# Fitting a nanobody to a YggU family protein

How can a binder hold a surface where charged side chains sit beside aromatic rings and exposed backbone? Covering the rings sheds water favorably, but polar groups buried along with them need new partners. This site on a YggU family protein from the Parcubacteria group poses that problem to a nanobody. All structures and outcomes here are computed predictions, with nothing measured in a lab.

Target: MYIKVEVLAGAKEESVEKTGCDSFVISVREKAEQNSANRRILELIRTEFGGRGVVVKIISGHHSPRKILSVEKPPPRRPAEEARKNPPEKRDLK

Starting nanobody: QVQLVESGGGLVQAGGSLRLSCAASGRTDSIAAMGWFRQAPGKEREFVAAIRLISGRTYYADSVKGRFTISRDNAKNTVYLQMNSLKPEDTAVYYCAARSHMTGSYSNEEYYDYWGQGTQVTVSS

Folding the sequences together gives this model.
Amino acid sequence: MYIKVEVLAGAKEESVEKTGCDSFVISVREKAEQNSANRRILELIRTEFGGRGVVVKIISGHHSPRKILSVEKPPPRRPAEEARKNPPEKRDLK
Amino acid sequence: QVQLVESGGGLVQAGGSLRLSCAASGRTDSIAAMGWFRQAPGKEREFVAAIRLISGRTYYADSVKGRFTISRDNAKNTVYLQMNSLKPEDTAVYYCAARSHMTGSYSNEEYYDYWGQGTQVTVSS
């Protein structure tokens, strides 16, 4: 999925605010000319979308305050149904 | 312009259960999280529970942990508070609240932008 982000770099405090169904305003302490600002933005968005296994990439606006990011969540965990050698009762899916 | 409408309050005996609902309407696109606060007569309003709508991560006050469960139905813009093992000290007006800020403490009412009118929960002994 794609999200729109407006970045306020060099802010006194960090924040993330949702402004629409796919839009956010992010404040980071890192300055705009630092590569660390983009890295921190990706980390904040990854956390807000569930953390573990979430992949966030900048699609456009690497050097712009207005960016488009891709957010890909990990696939749902599935039982190994096709490879089962024994009846399902030997498998705890809880 | 977000409206929050609570329902499900009422009178219940101690040890009983009750389920509160909060439906959001209006410009709900900016809502990032919803939660519940409560206020007993003569006391300050206190945090009960919250849920992040995108991730589903939940937060609970220590006094309700293990007894209350917050859940969401994003398709209906609705959150629920399942209250089990109710005690007389749970008697309060329960307020639904919503916020656009995704950072900061979820127990801090200052971060909540929209509030419902409240629903009374009374637990008799």

Numbering is sequential along each chain rather than by an antibody scheme. The binder's CDR3 lies along the target strand from Ser15 to Lys18, CDR1 meets Lys18 to Cys21, and CDR2 reaches the helix bearing Glu48 and Phe49. Each mutant is made from the running best, initially this design, and compared with it.

## Ser100→Arg

Ser100→Arg in CDR3 is predicted to impair binding. Serine hydrogen-bonds to target Glu17 and pairs its backbone with Lys18. Arginine keeps that pairing and forms a salt bridge with Glu17, but the pose shifts, perhaps to accommodate its length.

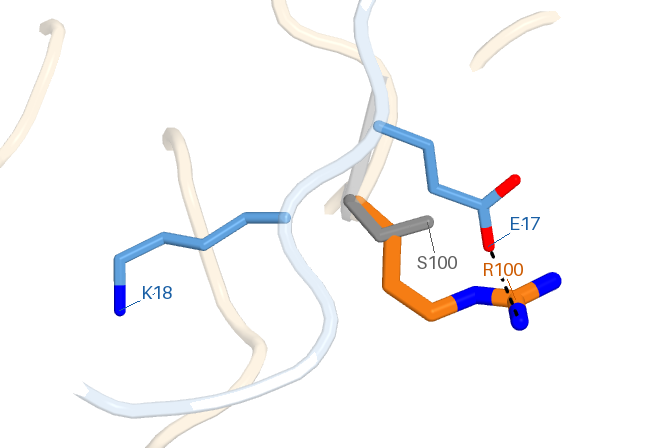
Ser100→Arg by target Glu17 and Lys18, with the old binder laid onto the new pose (old side chain gray, new orange, target blue). Here and below, any dashes link polar atoms that lie close in one sampled model; some don't hold up in repeat predictions, and the text doesn't count them.

## Met102→Gly

With Met102→Gly in CDR3, computed binding goes down sharply. Methionine pairs its backbone with target Val16 and rests against Val16, Phe24 and Glu48. The mutant cannot be placed reliably, plausibly because glycine offers no side chain to cover this partly hydrophobic patch.

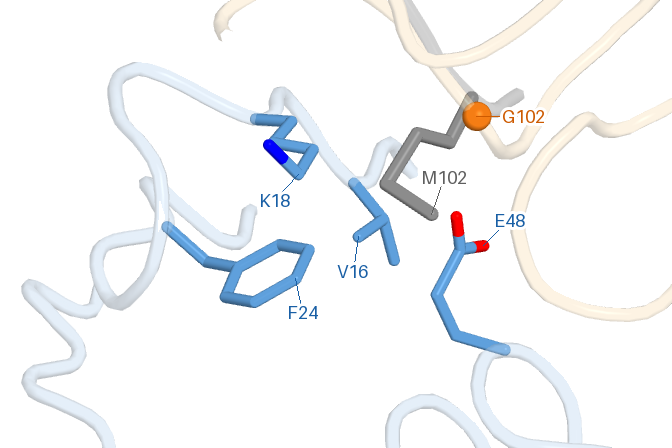
Met102→Gly near target Val16, Lys18, Phe24 and Glu48.

## Asp29→Gln and Ile54→Leu

Combining Asp29→Gln in CDR1 with Ile54→Leu in CDR2 makes the modelled interaction weaker. Position 29 keeps its backbone hydrogen bond to target Lys18 and its contact with Cys21, but leaves Gly20. Leucine, like isoleucine, touches target Lys18, Phe24 and Phe49. Binder Ser100 also loses its packing against target Glu17. This mutant cannot apportion the cost between the swaps.

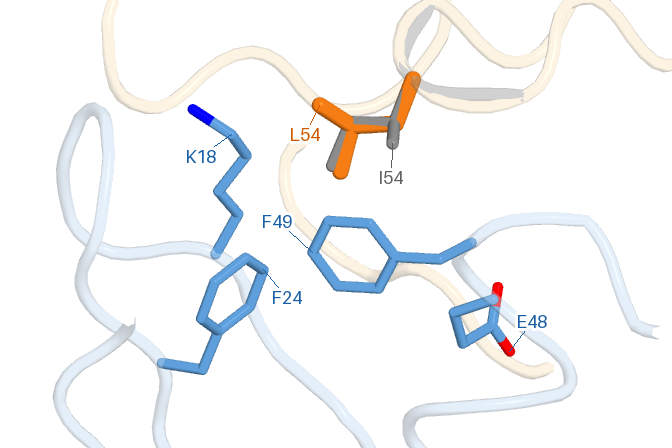
Ile54→Leu by target Lys18, Phe24 and Phe49, with the old binder laid onto the new pose.

## Ser55→Lys

Ser55→Lys in CDR2 is predicted to be severely damaging. Serine only grazes target Glu48, Phe49 and Gly50, yet lysine leaves no dependable bound arrangement. There may be little room at this end of the helix.

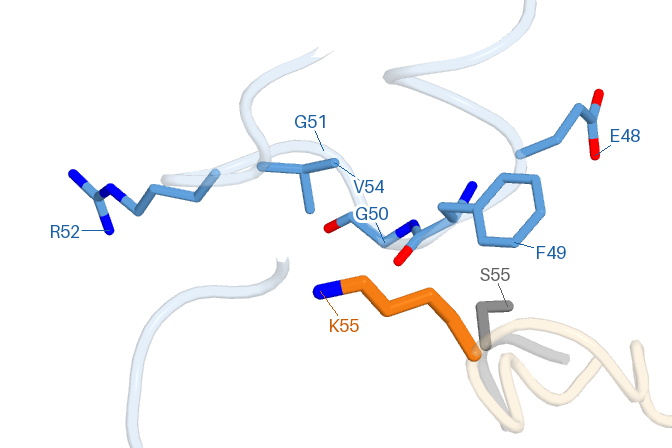
Ser55→Lys laid onto the earlier pose, near target Glu48, Phe49 and Gly50.

## Met102→Gln

The Met102→Gln mutant underperforms badly in silico, and its placement is uncertain. Glutamine approaches methionine in length but would bring a polar amide toward target Val16 and Phe24. Together with glycine, it suggests that this position needs both reach and hydrophobicity.

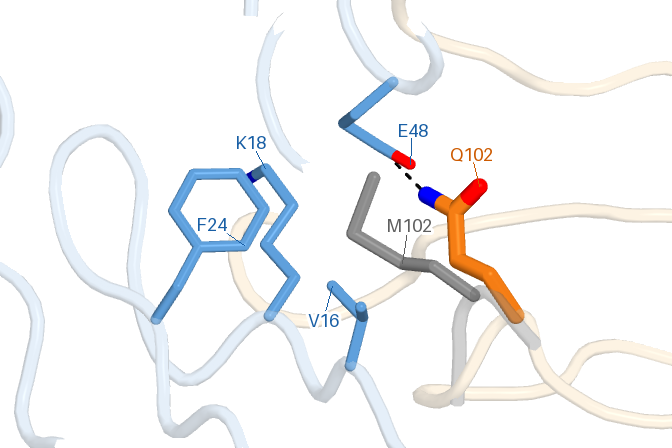
Met102→Gln near target Val16, Lys18, Phe24 and Glu48.

## Asp29→Asn and Arg52→Glu

Asp29→Asn with Arg52→Glu in CDR2 makes the modelled interaction far weaker. Beforehand, Asp29 lies against target Gly20 and Cys21, and Arg52 forms a salt bridge with target Glu48. Afterward, no convincing complex emerges. Repulsion between the new glutamate and Glu48 is plausible, though neither swap is isolated.

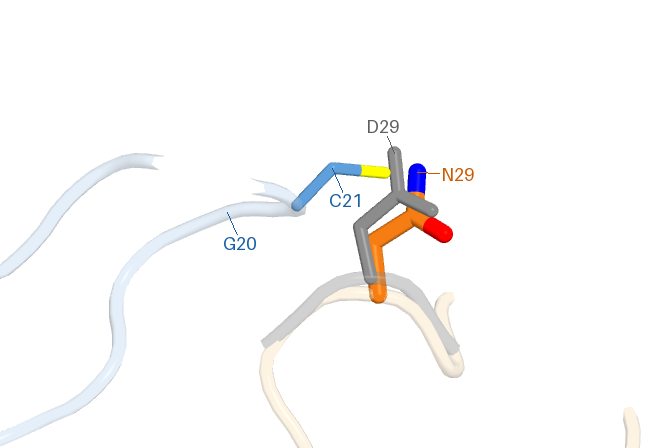
Asp29→Asn beside target Gly20 and Cys21.

## Thr103→Ser

Computed binding goes down with Thr103→Ser in CDR3. Serine still touches target Ser15 and hydrogen-bonds to the Val16 backbone, but packing against Val16 disappears and the binder moves. Threonine's methyl group probably supplies that packing.

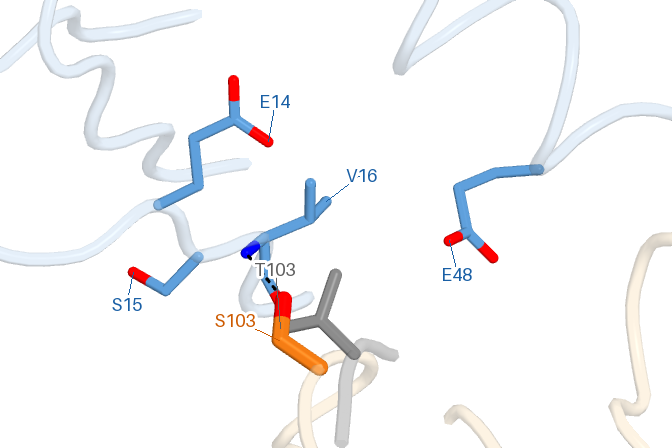
Thr103→Ser near target Glu14, Ser15, Val16 and Glu48.

## Ile54→Leu

Alone, Ile54→Leu is predicted to impair binding. Both isomers meet target Lys18, Phe24 and Phe49, so the contacts do not explain the difference. Where the side chain branches may matter.

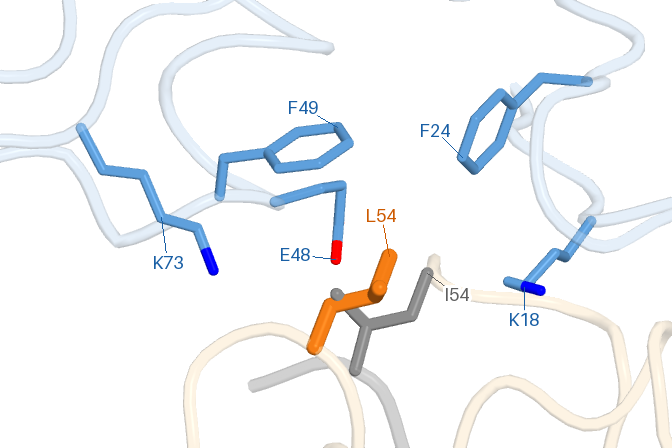
Ile54→Leu near target Lys18, Phe24, Phe49 and Lys73.

## Arg52→Ser

Arg52→Ser is predicted to improve binding, and this mutant becomes the running best. The salt bridge to target Glu48 goes, and serine finds no lasting partner. The pose shifts, and binder Ile54 leaves target Phe24. These losses do not explain the gain, although removing a bulky side chain may let the loops settle more comfortably.

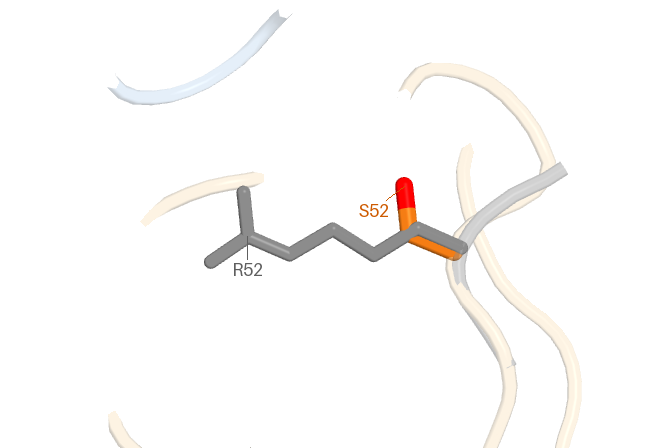
Arg52→Ser with the old binder laid onto the new pose and no target residue close enough to draw.

## Ile54→Glu

Ile54→Glu is predicted to be tolerated, with little change, and is not kept. Glutamate replaces packing against target Lys18 with a salt bridge, retaining the Phe49 contact and a backbone hydrogen bond to Lys73. Binder Asp29, however, loses its backbone bond to Lys18, so gain and loss may cancel.

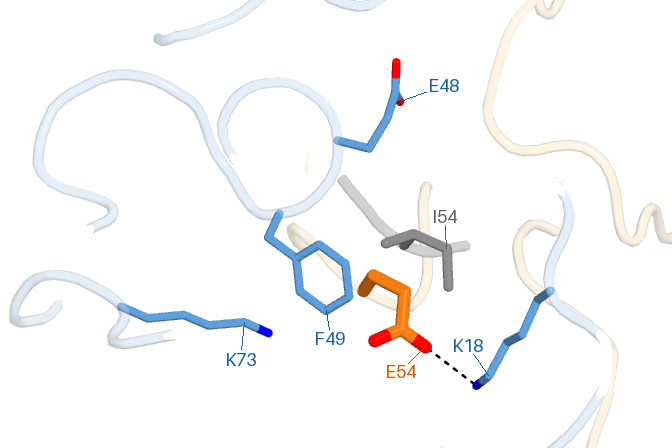
Ile54→Glu near target Lys18, Glu48, Phe49 and Lys73.

## Ser55→Tyr and Tyr106→Trp

Computed binding goes down steeply when Ser55→Tyr joins Tyr106→Trp in CDR3. In the running best, Ser55 sits against target Phe49 and Tyr106 skims target Glu48. The mutant has no trustworthy pose. Crowding at position 55 would fit the lysine result, but tryptophan may contribute too.

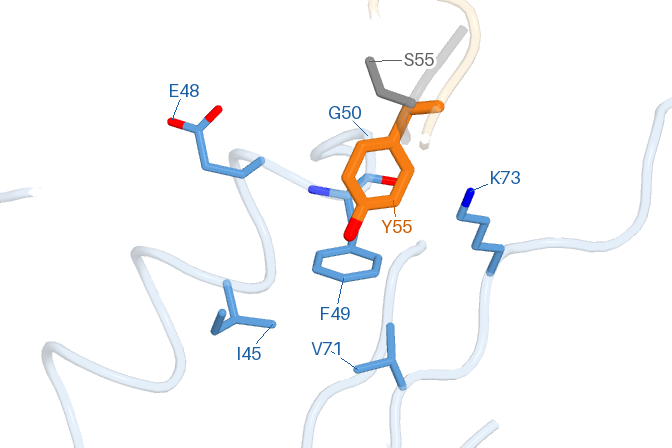
Ser55→Tyr laid onto the earlier pose, near target Glu48, Phe49, Gly50 and Lys73.

## Ser30→Ile and Ser105→Asp

With Ser30→Ile in CDR1 and Ser105→Asp in CDR3, the modelled interaction gets stronger, and both swaps carry forward. Isoleucine keeps serine's contact with target Thr19 and may offer it more nonpolar surface. Neither residue at 105 engages the target consistently. The pose adjusts, and binder Arg27 gains a hydrogen bond to the Thr19 backbone. Credit belongs to the pair.

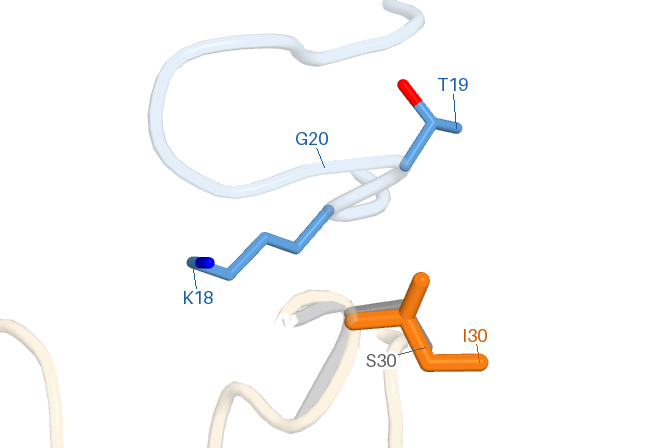
Ser30→Ile beside target Lys18, Thr19 and Gly20.

## Ser52→Arg and His101→Leu

Ser52→Arg with His101→Leu in CDR3 leaves computed binding about level, so the running best stands. Arginine restores the salt bridge to target Glu48, while leucine, like histidine, only brushes Ser15, Val16 and Glu17. Possibly offsetting the bridge, binder Thr103 loses contact with Glu48, and binder Arg27 loses its bond to target Thr19.

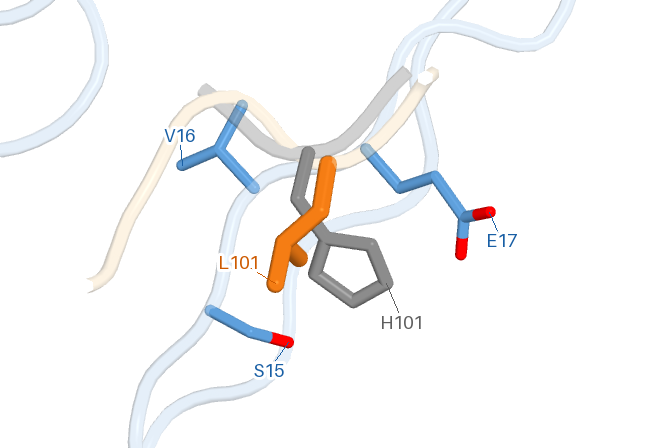
His101→Leu in the double mutant, beside target Ser15, Val16 and Glu17.

## His101→Leu

His101→Leu alone outperforms the running best in silico and takes its place. Contact with target Ser15, Val16 and Glu17 stays marginal, and binder Arg27 again loses its bond to target Thr19, so the contacts leave the gain unexplained. The previous mutant differs only in having arginine at 52, which suggests that arginine cancels leucine's benefit.

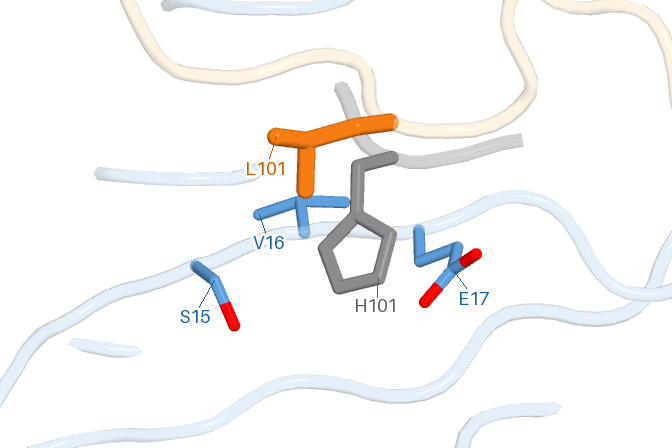
His101→Leu beside target Ser15, Val16 and Glu17.

## Thr103→Leu and Ser107→Val

The CDR3 pair Thr103→Leu and Ser107→Val is predicted to be damaging. Leucine still touches target Ser15 and Val16 and reaches Glu14 and Leu44, but gives up Glu48 and the hydrogen bond to the Val16 backbone. Position 107 has no stable target partner before or after. The missing hydroxyl is a likely cost, though valine's share is unknown.

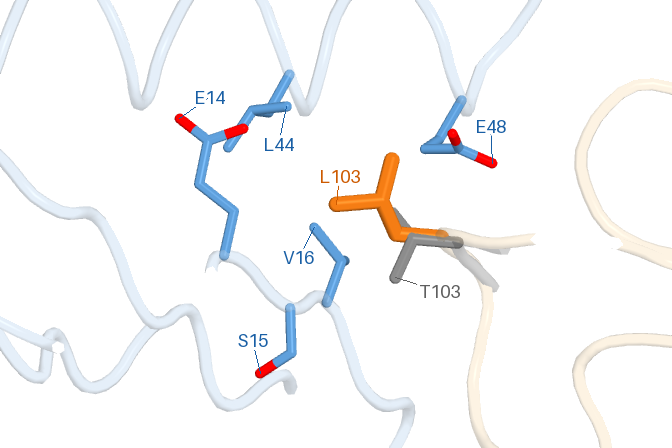
Thr103→Leu near target Glu14, Ser15, Val16, Leu44 and Glu48.

## Asp29→Phe

Asp29→Phe leaves the modelled interaction essentially unchanged and is not adopted. Phenylalanine preserves the contacts with target Gly20 and Cys21 and the hydrogen bond to Lys18. That bond uses the binder's backbone, which may explain why such different side chains serve equally.

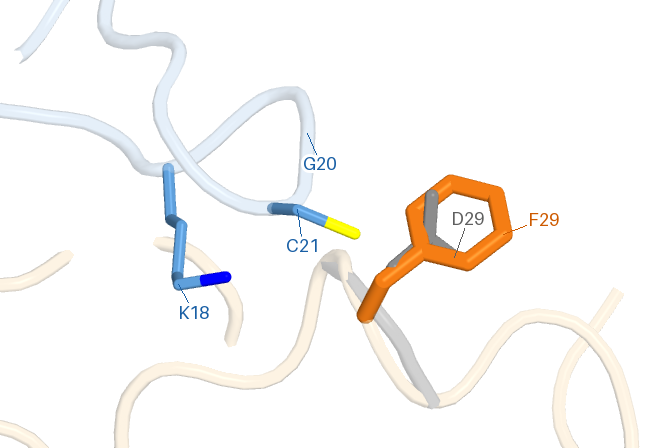
Asp29→Phe beside target Lys18, Gly20 and Cys21.

## The overall best design

The best design carries Ser30→Ile, Arg52→Ser, His101→Leu and Ser105→Asp. Its predicted binding is far stronger than that of the starting nanobody, and its interface is modelled with confidence.

Final nanobody: QVQLVESGGGLVQAGGSLRLSCAASGRTDIIAAMGWFRQAPGKEREFVAAISLISGRTYYADSVKGRFTISRDNAKNTVYLQMNSLKPEDTAVYYCAARSLMTGDYSNEEYYDYWGQGTQVTVSS

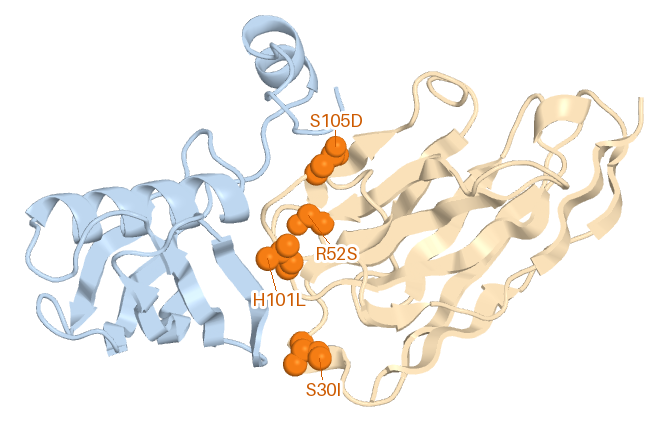
The whole final complex, with the target pale blue, the binder pale orange and side chains that differ from the start as orange spheres.

## What this target wants from a binder

The predictions favor a CDR3 that pairs with the target strand, joining the backbones of binder Ser100 and Met102 to target Lys18 and Val16. They prefer small, polar serine at 100 facing target Glu17, and long, hydrophobic methionine at 102 against target Val16, Phe24 and Phe49. At 103, threonine offers both a hydroxyl and a methyl group.

Around this core, they favor serine at binder positions 52 and 55, leucine at 101, and Ile30 together with Asp105. Position 54, between target Lys18 and Phe49, prefers isoleucine to leucine and accepts glutamate in the Ser52 background. Position 29 accepts aspartate or phenylalanine. Binder Asp113 remains near the like charge of target Glu17, a possible but untested liability.

The predictions argue against removing the side chain at 102 or making it polar, against arginine at 100, and probably against bulk at 55. They also caution against choosing a residue merely for its salt bridge: at both 52 and 100, arginine forms one, yet serine gives better computed binding.